Q: The target is the bacterial sulfate/thiosulfate import ATP-binding protein CysA: MKELRITGATVRFGDKTVLDNFSLALPLEGITALSAPSGSGKTTLMRVIAGLQSGESGTVDGPAPRDIAVLFQEDRLLPWRTVEEHITDVLPPKRRQEADRWLALAELTGEEKSFPSALSGGMCRRLALARTLALGRALYLLDEPFNGVDPPRIGRMLSRIREQGVPVLLASHDRQVLDLADRVIVLDGPPLRVVP

The starting antibody Fv, numbered sequentially along each chain, is: VH: QVQLVQSGAEVKKPGSSVKVSCKASGGSRFDYAVHWVRQAPGQGLEWMGGIWMYSGTADYNQRFKGRVTITADESTSTAYMELSSLRSEDTAVYYCARQGLIFFSRGGFEYWGQGTLVTVSS VL: DIVMTQTPLSLSVTPGQPASISCRSSQSLLDVDGSSALHWYLQKPGQSPQLLIYFASNRASGVPDRFSGSGSGTDFTLKISRVEAEDVGVYYCMQARQLPLTFGQGTKLEIK

A model of the two together, with the target as the first chain:
Amino acid sequence: MKELRITGATVRFGDKTVLDNFSLALPLEGITALSAPSGSGKTTLMRVIAGLQSGESGTVDGPAPRDIAVLFQEDRLLPWRTVEEHITDVLPPKRRQEADRWLALAELTGEEKSFPSALSGGMCRRLALARTLALGRALYLLDEPFNGVDPPRIGRMLSRIREQGVPVLLASHDRQVLDLADRVIVLDGPPLRVVP
Amino acid sequence: QVQLVQSGAEVKKPGSSVKVSCKASGGSRFDYAVHWVRQAPGQGLEWMGGIWMYSGTADYNQRFKGRVTITADESTSTAYMELSSLRSEDTAVYYCARQGLIFFSRGGFEYWGQGTLVTVSS
Amino acid sequence: DIVMTQTPLSLSVTPGQPASISCRSSQSLLDVDGSSALHWYLQKPGQSPQLLIYFASNRASGVPDRFSGSGSGTDFTLKISRVEAEDVGVYYCMQARQLPLTFGQGTKLEIK
């Protein structure tokens, strides 16, 4: 599959329309960044793409929901699990040794036995991102994946993510992230729309 | 859409064990957690434990102190809850449940099984 | 264990009137990411519980906008702006901040 295509998607919550006959096509290659303000509908769009939100109308032609990994804006860490366990919980037993690789990608080497309460906000975000990447899916949808992460790490981590060779669709307000993406799509809303 | 289907009602004697199954359909993923929640007649909800379907790692409510065992069968997308040394107080509806937004989330349980009534009487 | 306390335990409402249910935790449910791991469920008579609100204020898919949640830390509120006949049942809050996961005692909502 070479392209993700949303056609005529409409999503309402009560009398608020978040997507109104929304259409978008983007390549399933490299890193595509969505530049969109809070409350514009970007999260709803990501949920539609992932099969987590049904709409009144429209279609999504892309990877099946089971082949999509999603990082939400919240870290959603488990306070009772160590850093390492967040990764191994999502790997089959025979691949548990891969946890070191994902922690290294996120620059969390040495924190394996720490709990989230011992981590900075930036470290918590990097752990949430590493957990999502460890799933090994065909498409990654990442909502503000580098929020709270210091700038030198952003560059290194994006480079390592690109080396995985898996398409990424991410939402970000960070200029460095937008500059390093392969393409940027500017959105506004609600209802969500592409800004020419 | 995810659907959770549980095994049928059971009547058990005190001191015996029960094993309730929970089969997920509409998803072939094993990268989520399934939780077990029980409800005694006329009572509230009580969390028993949960399991990561893919890794097989389980967490338990200490209240059951080793009487509960939760397992997963990846090949059939089925979780199991076994409660041993049954007492009359274990008479309840046993639900399986799972989060709907993401599999790692401390989110709410969006999907629930239909419930399995287990009656413990002599 | 975090104890979840709901008030009132029973509520009788004329159709069209608002309703409000309080949930209080014995410890803060606030996490390092600013979220509160507090969820609301409705169990209609003879049915499994269904998710209404997750992370204190987010409506689950298919839940009418007359349901809203608010609060943070230890004090949370579920509001129904206009109660309808289909809203009858028992409402539960649940915390997911730490193990064991724990529910409130439930609030039974009836129509007058």
């Amino acid at each position: 599959m070479k392209e993700l295509r949303i056609t005529g998607a409409t999503v309402r919550f009560g009398d608020k329309t978040v997507l109104d006959n929304f259409s978008l096509a983007l390549p399933l290659e490299g890193i595509t960044a969505l530049s969109a303000p809070s409350g514009s509908g970007k999260t709803t769009l990501m949920r539609v793409i992932a099969g987590l939100q049904s709409g009144e109308s429209g279609t999504v032609d892309g990877p099946a929901p089971r082949d999509i990994a999603v990082l939400f804006q919240e870290d959603r860490l488990l306070p009772w699990r160590t850093v390492e366990e967040h990764i191994t919980d999502v790997l089959p037993p025979k691949r548990r040794q891969e946890a070191d690789r994902w922690l290294a990608l996120a620059e969390l080497t040495g924190e394996e036995k720490s709990f989230p309460s011992a981590l900075s906000g930036g470290m918590c975000r990097r752990l949430a991102l590493a957990r999502t990447l460890a799933l090994g899916r065909a498409l990654y949808l990442l909502d503000e994946p580098f929020n709270g992460v210091d700038p030198p790490r952003i560059g290194r981590m994006l480079s390592r993510i690109r080396e995985q060779g898996v398409p990424v669709l991410l939402a970000s307000h960070d200029r460095q992230v937008l500059d390093l993406a392969d393409r940027v799509i500017v959105l506004d809303g609600p209802p969500l729309r592409v800004v020419p | 859409q995810v659907q959770l289907v549980q095994s049928g009602a059971e009547v058990k004697k005190p001191g015996s064990s029960v094993k309730v199954s929970c089969k997920a359909s509409g998803g072939s993923r094993f990268d989520y957690a399934v939780h077990w929640v029980r409800q005694a007649p006329g009572q509230g909800l009580e969390w028993m434990g949960g399991i990561w379907m893919y890794s097989g790692t389980a967490d338990y409510n200490q209240r059951f102190k080793g009487r509960v065992t939760i397992t997963a069968d990846e090949s059939t997308s089925t979780a199991y809850m076994e409660l041993s040394s049954l007492r009359s107080e274990d008479t309840a509806v046993y639900y399986c449940a799972r989060q709907g937004l993401i599999f790692f989330s401390r989110g709410g349980f969006e999907y629930w099984g239909q419930g399995t009534l287990v009656t413990v009487s002599s | 264990d975090i104890v979840m306390t709901q008030t009132p335990l029973s509520l009788s409402v004329t159709p069209g009137q608002p309703a409000s249910i309080s949930c209080r935790s014995s410890q803060s449910l606030l996490d390092v990411d600013g979220s509160s791991a507090l969820h609301w469920y409705l169990q209609k008579p003879g049915q499994s519980p269904q998710l209404l609100i997750y992370f204190a204020s987010n409506r689950a898919s298919g839940v009418p906008d007359r349901f809203s949640g608010s609060g943070s830390g230890t004090d949370f509120t579920l509001k129904i702006s206009r109660v309808e006949a289909e809203d009858v049942g028992v409402y539960y809050c649940m915390q997911a901040r730490q193990l064991p996961l724990t529910f409130g005692q439930g609030t039974k909502l009836e129509i007058k």

A: All structures and outcomes discussed here are computed predictions, plausible but not verified by measurement.

Q: Take H: and L: as the binder's heavy and light chains, with target residues unprefixed. After L:L99→P, how well does this binder bind?

A: Probably far less well than before. In the starting design, L:L99 in CDR-L3 rests against W80, in a target loop. The variant has no reliable pose, so its contacts are unknown. Proline may both shorten the reach to that ring and distort the CDR backbone.

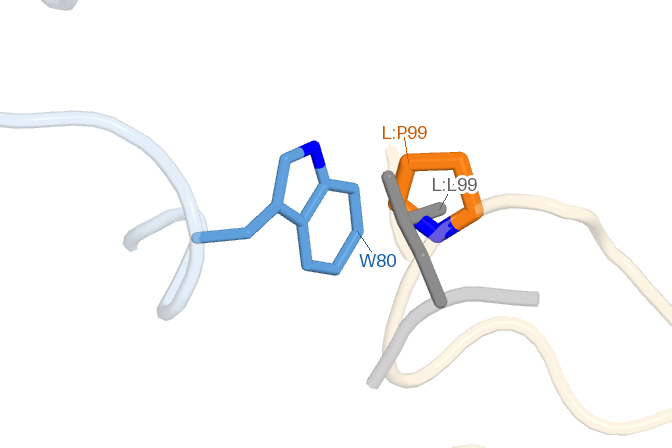
L:L99→P beside W80, with the old side chain gray, the new one orange and the target blue. Each close-up shows one of several predicted models, with close polar atoms joined by dashes; a bond that most other predictions lack is treated as absent in the text.

Q: With H:D31→S, is binding to the target tightened or loosened?

A: Greatly loosened, by the look of the prediction. H:D31 in CDR-H1 lies against L135, while the serine variant cannot be placed with confidence. That contact hardly explains so large a loss, though the negative charge may matter near R137.

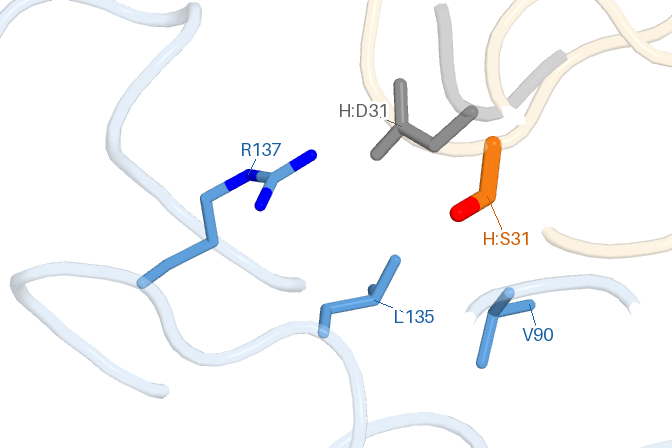
H:D31→S with target residues V90, L135 and R137.

Q: Can you tell me whether H:F104→Y/L:L99→P improves or worsens binding?

A: It is predicted to worsen it sharply. H:F104 in CDR-H3 nestles against V90, R131 and L135, and its backbone hydrogen-bonds to R131. Tyrosine would bring a hydroxyl into largely nonpolar surroundings, but no dependable pose shows this. The proline is very damaging alone, so the tyrosine's share is unclear.

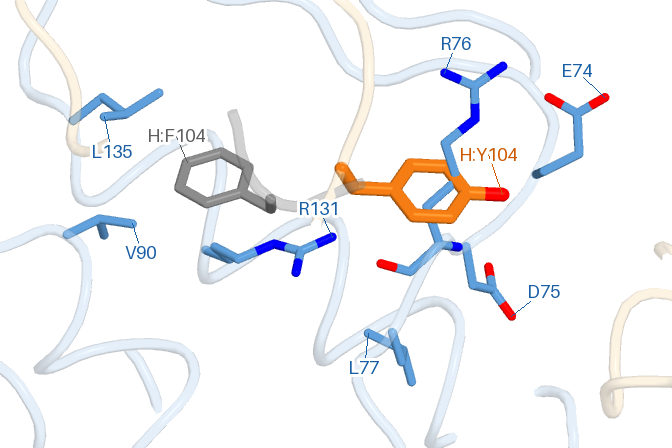
H:F104→Y overlaid on the earlier pose, near R76, V90, R131 and L135.

Q: Rate H:R29→K: helps, hurts, or neutral?

A: Hurts badly, in the model. H:R29 in CDR-H1 hydrogen-bonds to the backbone of P65 and I68, and the lysine's placement is uncertain. Since the charge is preserved, arginine's reach and broad hydrogen-bonding tip are probably what count.

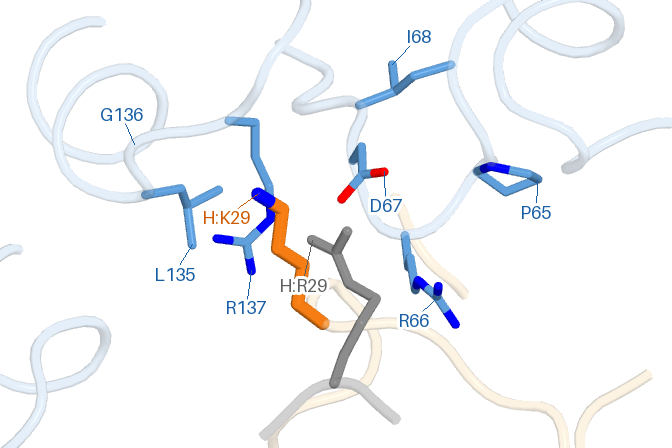
H:R29→K overlaid on the earlier pose, near P65, R66 and I68.

Q: Will H:R29→P/H:S55→G let the binder engage the target more strongly?

A: No, it is expected to engage far less strongly. Proline removes the arginine that bonds to P65 and I68. Glycine strips the side chain from H:S55 in CDR-H2, a residue that touches D89 and hydrogen-bonds with its backbone and with R96. No trustworthy pose emerges, and either edit could be responsible.

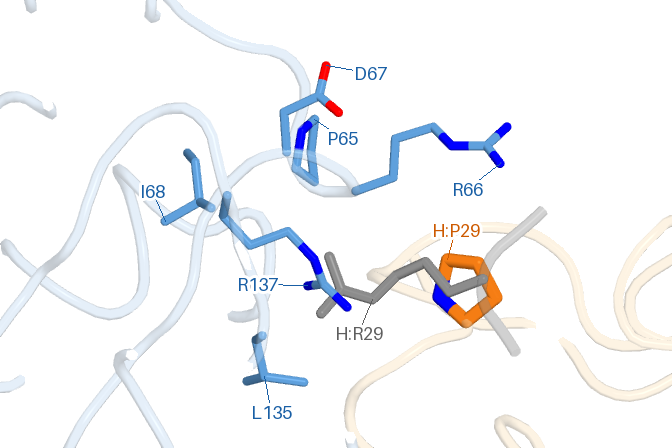
H:R29→P with target residues P65, R66 and I68.

Q: Should I prioritize H:F104→W/L:D33→H when choosing which binders to make?

A: No, deprioritize it; predicted binding falls. Tryptophan may be too bulky beside V90 and L135. Histidine removes a negative charge from CDR-L1, where L:D33 grazes E74, D75 and R76. The new contacts are unresolved, and the two effects cannot be separated.

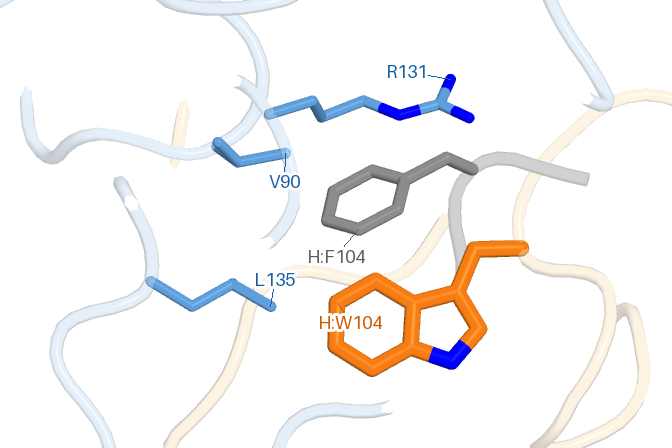
H:F104→W overlaid on the earlier pose, near V90, R131 and L135.

Q: After H:F104→Y/L:Q98→T, how well does it bind?

A: Probably much less well, according to the model. The phenylalanine against V90 and L135 again gains a hydroxyl, while L:Q98 in CDR-L3 only brushes W80 to begin with. That casts suspicion on the tyrosine, but it is not isolated, and the variant has no settled pose.

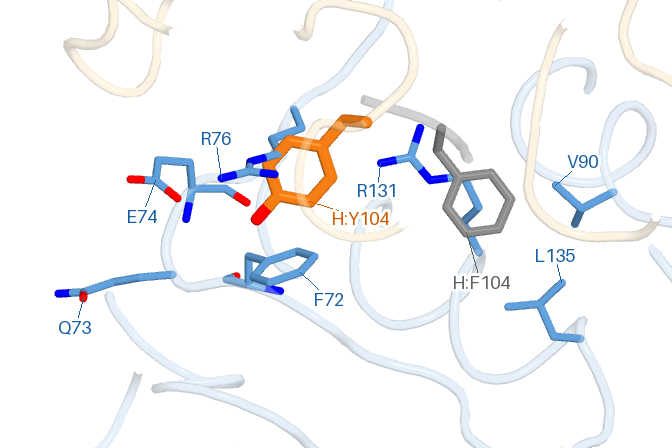
H:F104→Y overlaid on the earlier pose, near F72, R76, V90 and L135.

Q: With L:R97→F/L:L101→P, is binding tightened or loosened?

A: Loosened a great deal, going by the prediction. L:R97 leans on P79, and L:L101 skims W80. Where their replacements sit is uncertain, but a rigid ring and a proline could reshape CDR-L3 where it meets this target loop.

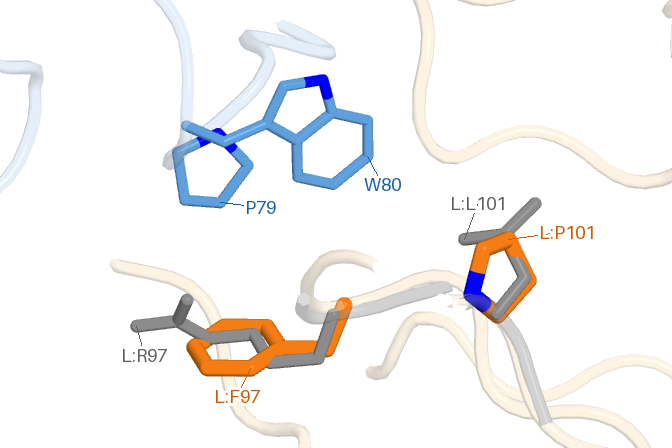
L:R97→F/L:L101→P overlaid on the earlier pose, beside P79 and W80.

Q: Does L:R97→S/L:L99→T improve or worsen binding?

A: It worsens computed binding severely. Both side chains covering P79 and W80 become short and polar, plausibly leaving those rings exposed, though there is no reliable pose to confirm it. The starting design remains the running best.

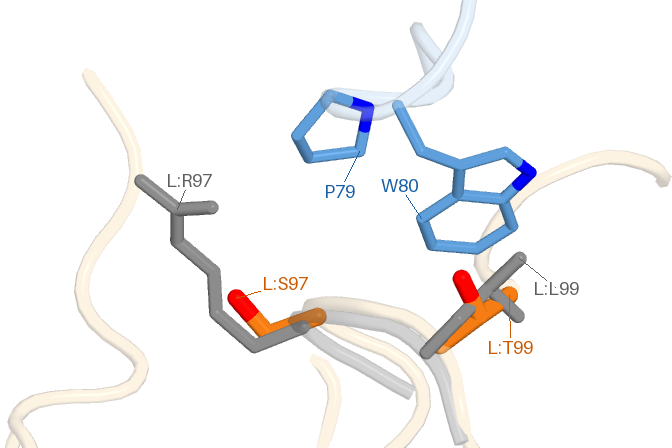
L:R97→S/L:L99→T overlaid on the earlier pose, beside P79 and W80.

Q: Rate H:W52→I: helps, hurts, or neutral?

A: Helps greatly, in the prediction. The CDR-H2 tryptophan touches L78 and D89 and hydrogen-bonds to D89, whereas isoleucine keeps only the packing against D89.

Its neighbors adjust. H:Y54 gains a hydrogen bond to R95 and contact with R137, and H:S55 trades its D89 packing and R96 bond for contact with V90. H:F104 stops leaning on R131. The smaller side chain may let the loop settle more comfortably, outweighing these losses. This variant becomes the running best.

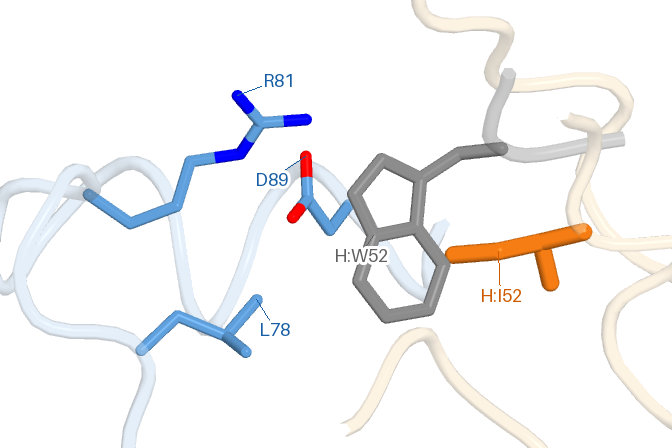
H:W52→I with target residues L78, R81 and D89.

Q: Will adding H:F30→D/H:Y54→I let the binder engage more strongly?

A: Yes, far more strongly, as modelled. H:F30 lies against R66, while aspartate there forms a salt bridge with R137. H:Y54 touches P92, L135 and R137 and bonds to R95, while isoleucine fits against the nonpolar stretch V90, L91 and P92.

Among other changes, H:S28 gains a backbone-to-backbone hydrogen bond with R66, and H:T57 loses its bond to D89. Both edits seem to match their local chemistry, though neither can be credited alone. Both join the running best.

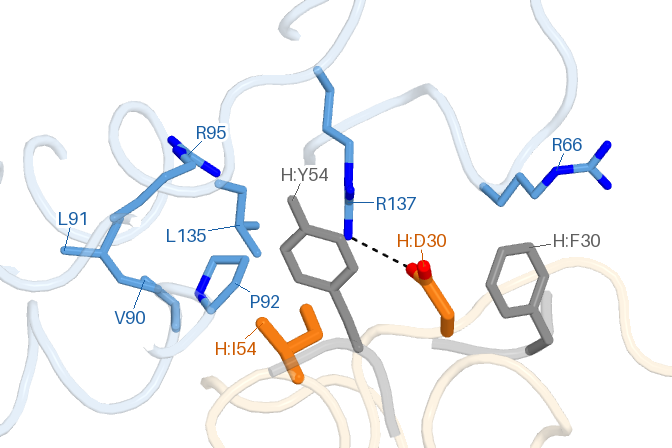
H:F30→D/H:Y54→I with target residues R66, V90, L91, P92 and R137.

Q: Should I prioritize H:S105→F/H:R106→M?

A: Yes, prioritize it; predicted binding rises. In the running best, H:S105 in CDR-H3 scarcely reaches L78, but phenylalanine packs against both L78 and W80. Methionine keeps the arginine's L78 contact without its charge. Together they probably cover this hydrophobic patch better, and both are carried forward.

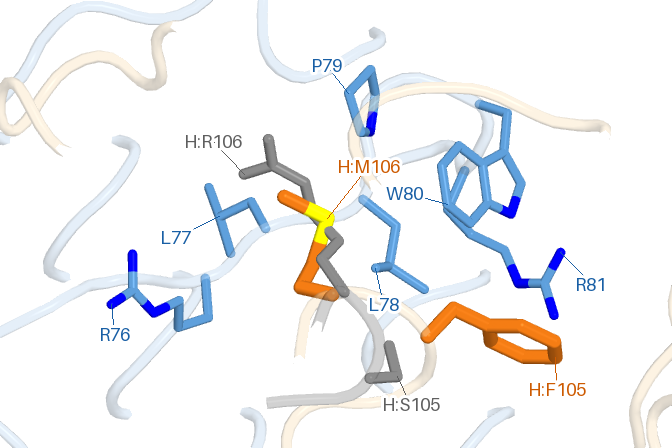
H:S105→F/H:R106→M beside the target loop from R76 to R81.

Q: After H:L101→Y/H:F103→W, how well does it bind?

A: Probably about as well as before, by the prediction. In CDR-H3, H:L101 touches L52 and F72, whereas tyrosine meets V70 and hydrogen-bonds to its backbone. Tryptophan keeps H:F103's contact with R76, also bonds to the V70 backbone, and reaches V90, R131, T132 and L135. The added contacts bring no clear benefit, for reasons the structure leaves open. The running best is unchanged.

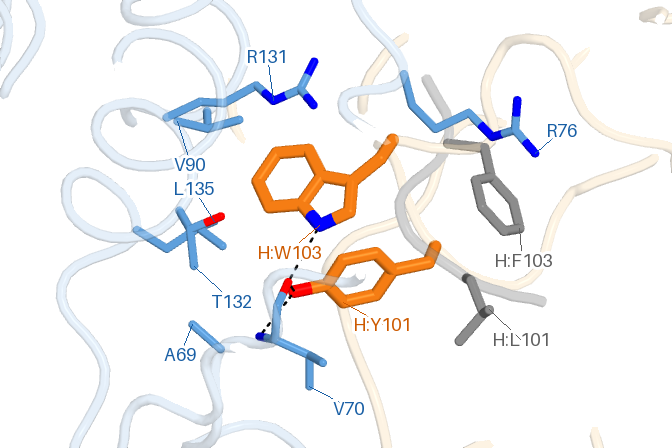
H:L101→Y/H:F103→W with target residues V70, R76, V90, R131, T132 and L135.

Q: With H:D31→R, is binding tightened or loosened?

A: Loosened, the model suggests. H:D31 now only grazes L135, and arginine finds no lasting partner. Nearby, H:S28 loses its hold on P65 and R66, and H:R29 its bond to I68, although H:I102 gains contact with L52 and F72. Since serine also fares poorly here, aspartate may help position CDR-H1 against a positively charged surface. The running best keeps it.

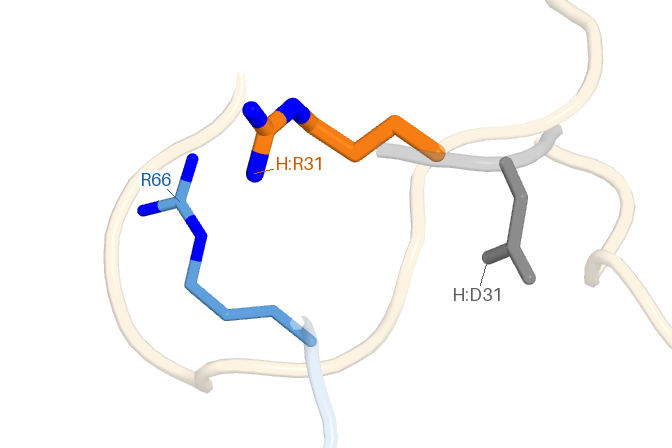
H:D31→R near R66, with the earlier binder overlaid on the new pose.

Q: Can you tell me whether L:S35→M improves or worsens binding?

A: It is predicted to worsen it greatly. L:S35 in CDR-L1 hydrogen-bonds to R76, while methionine lies against R47 and F72, and the pose shifts. H:D31 gains a salt bridge with R137 and H:T57 engages D89, but H:S28 loses P65 and R66, and H:R29 loses L52. The longer, nonpolar side chain appears to unseat distant parts of the interface, and the edit is not kept.

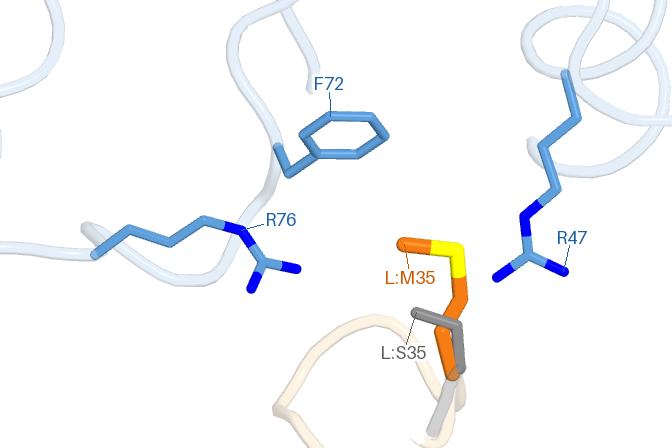
L:S35→M near R47, F72 and R76, with the earlier binder overlaid on the new pose.

Q: Which variant ranks best overall?

A: The one carrying H:F30→D/H:W52→I/H:Y54→I/H:S105→F/H:R106→M. It is predicted to bind far better than the start, with a confidently modelled interface.

Its sequence is: VH: QVQLVQSGAEVKKPGSSVKVSCKASGGSRDDYAVHWVRQAPGQGLEWMGGIIMISGTADYNQRFKGRVTITADESTSTAYMELSSLRSEDTAVYYCARQGLIFFFMGGFEYWGQGTLVTVSS VL: DIVMTQTPLSLSVTPGQPASISCRSSQSLLDVDGSSALHWYLQKPGQSPQLLIYFASNRASGVPDRFSGSGSGTDFTLKISRVEAEDVGVYYCMQARQLPLTFGQGTKLEIK

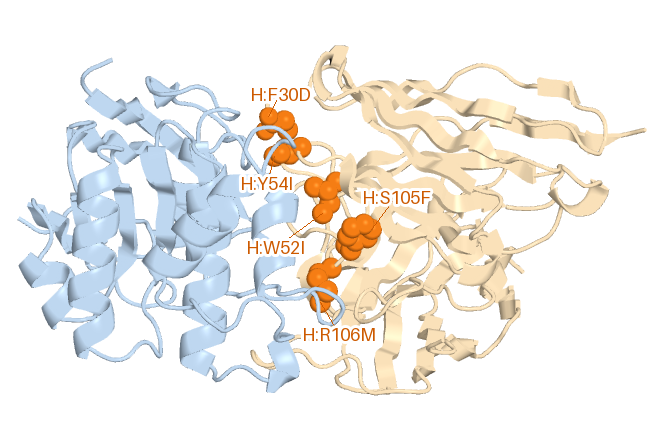
The whole final complex, with the target pale blue, the binder pale orange and side chains that differ from the start as orange spheres.

Q: What does this target want from a binder?

A: The predictions favor hydrophobic contact with two patches. Isoleucines at H:52 and H:54, along with H:F104, cover D89 through P92. H:F105, H:M106 and L:L99 cover L78 and W80. In addition, H:L101 meets L52 and F72, and H:F103 lies against R76.

They also favor acidic partners for the target's arginines: H:D30 for R66 and R137, H:D59 for R81, and L:D33 for R76. Hydrogen bonds call for arginine at H:29, facing the P65 and I68 backbone, and small serines at L:35 and H:55, facing R76 and D89. Several of these preferences rest only on modelled contacts or paired edits.

The predictions argue against tryptophan at H:52, lysine at H:29, proline at L:99, methionine at L:35 and giving up H:D31. More tentatively, they discourage enlarging H:F104 or replacing L:R97, and they show no advantage in bulkier side chains at H:101 and H:103 together.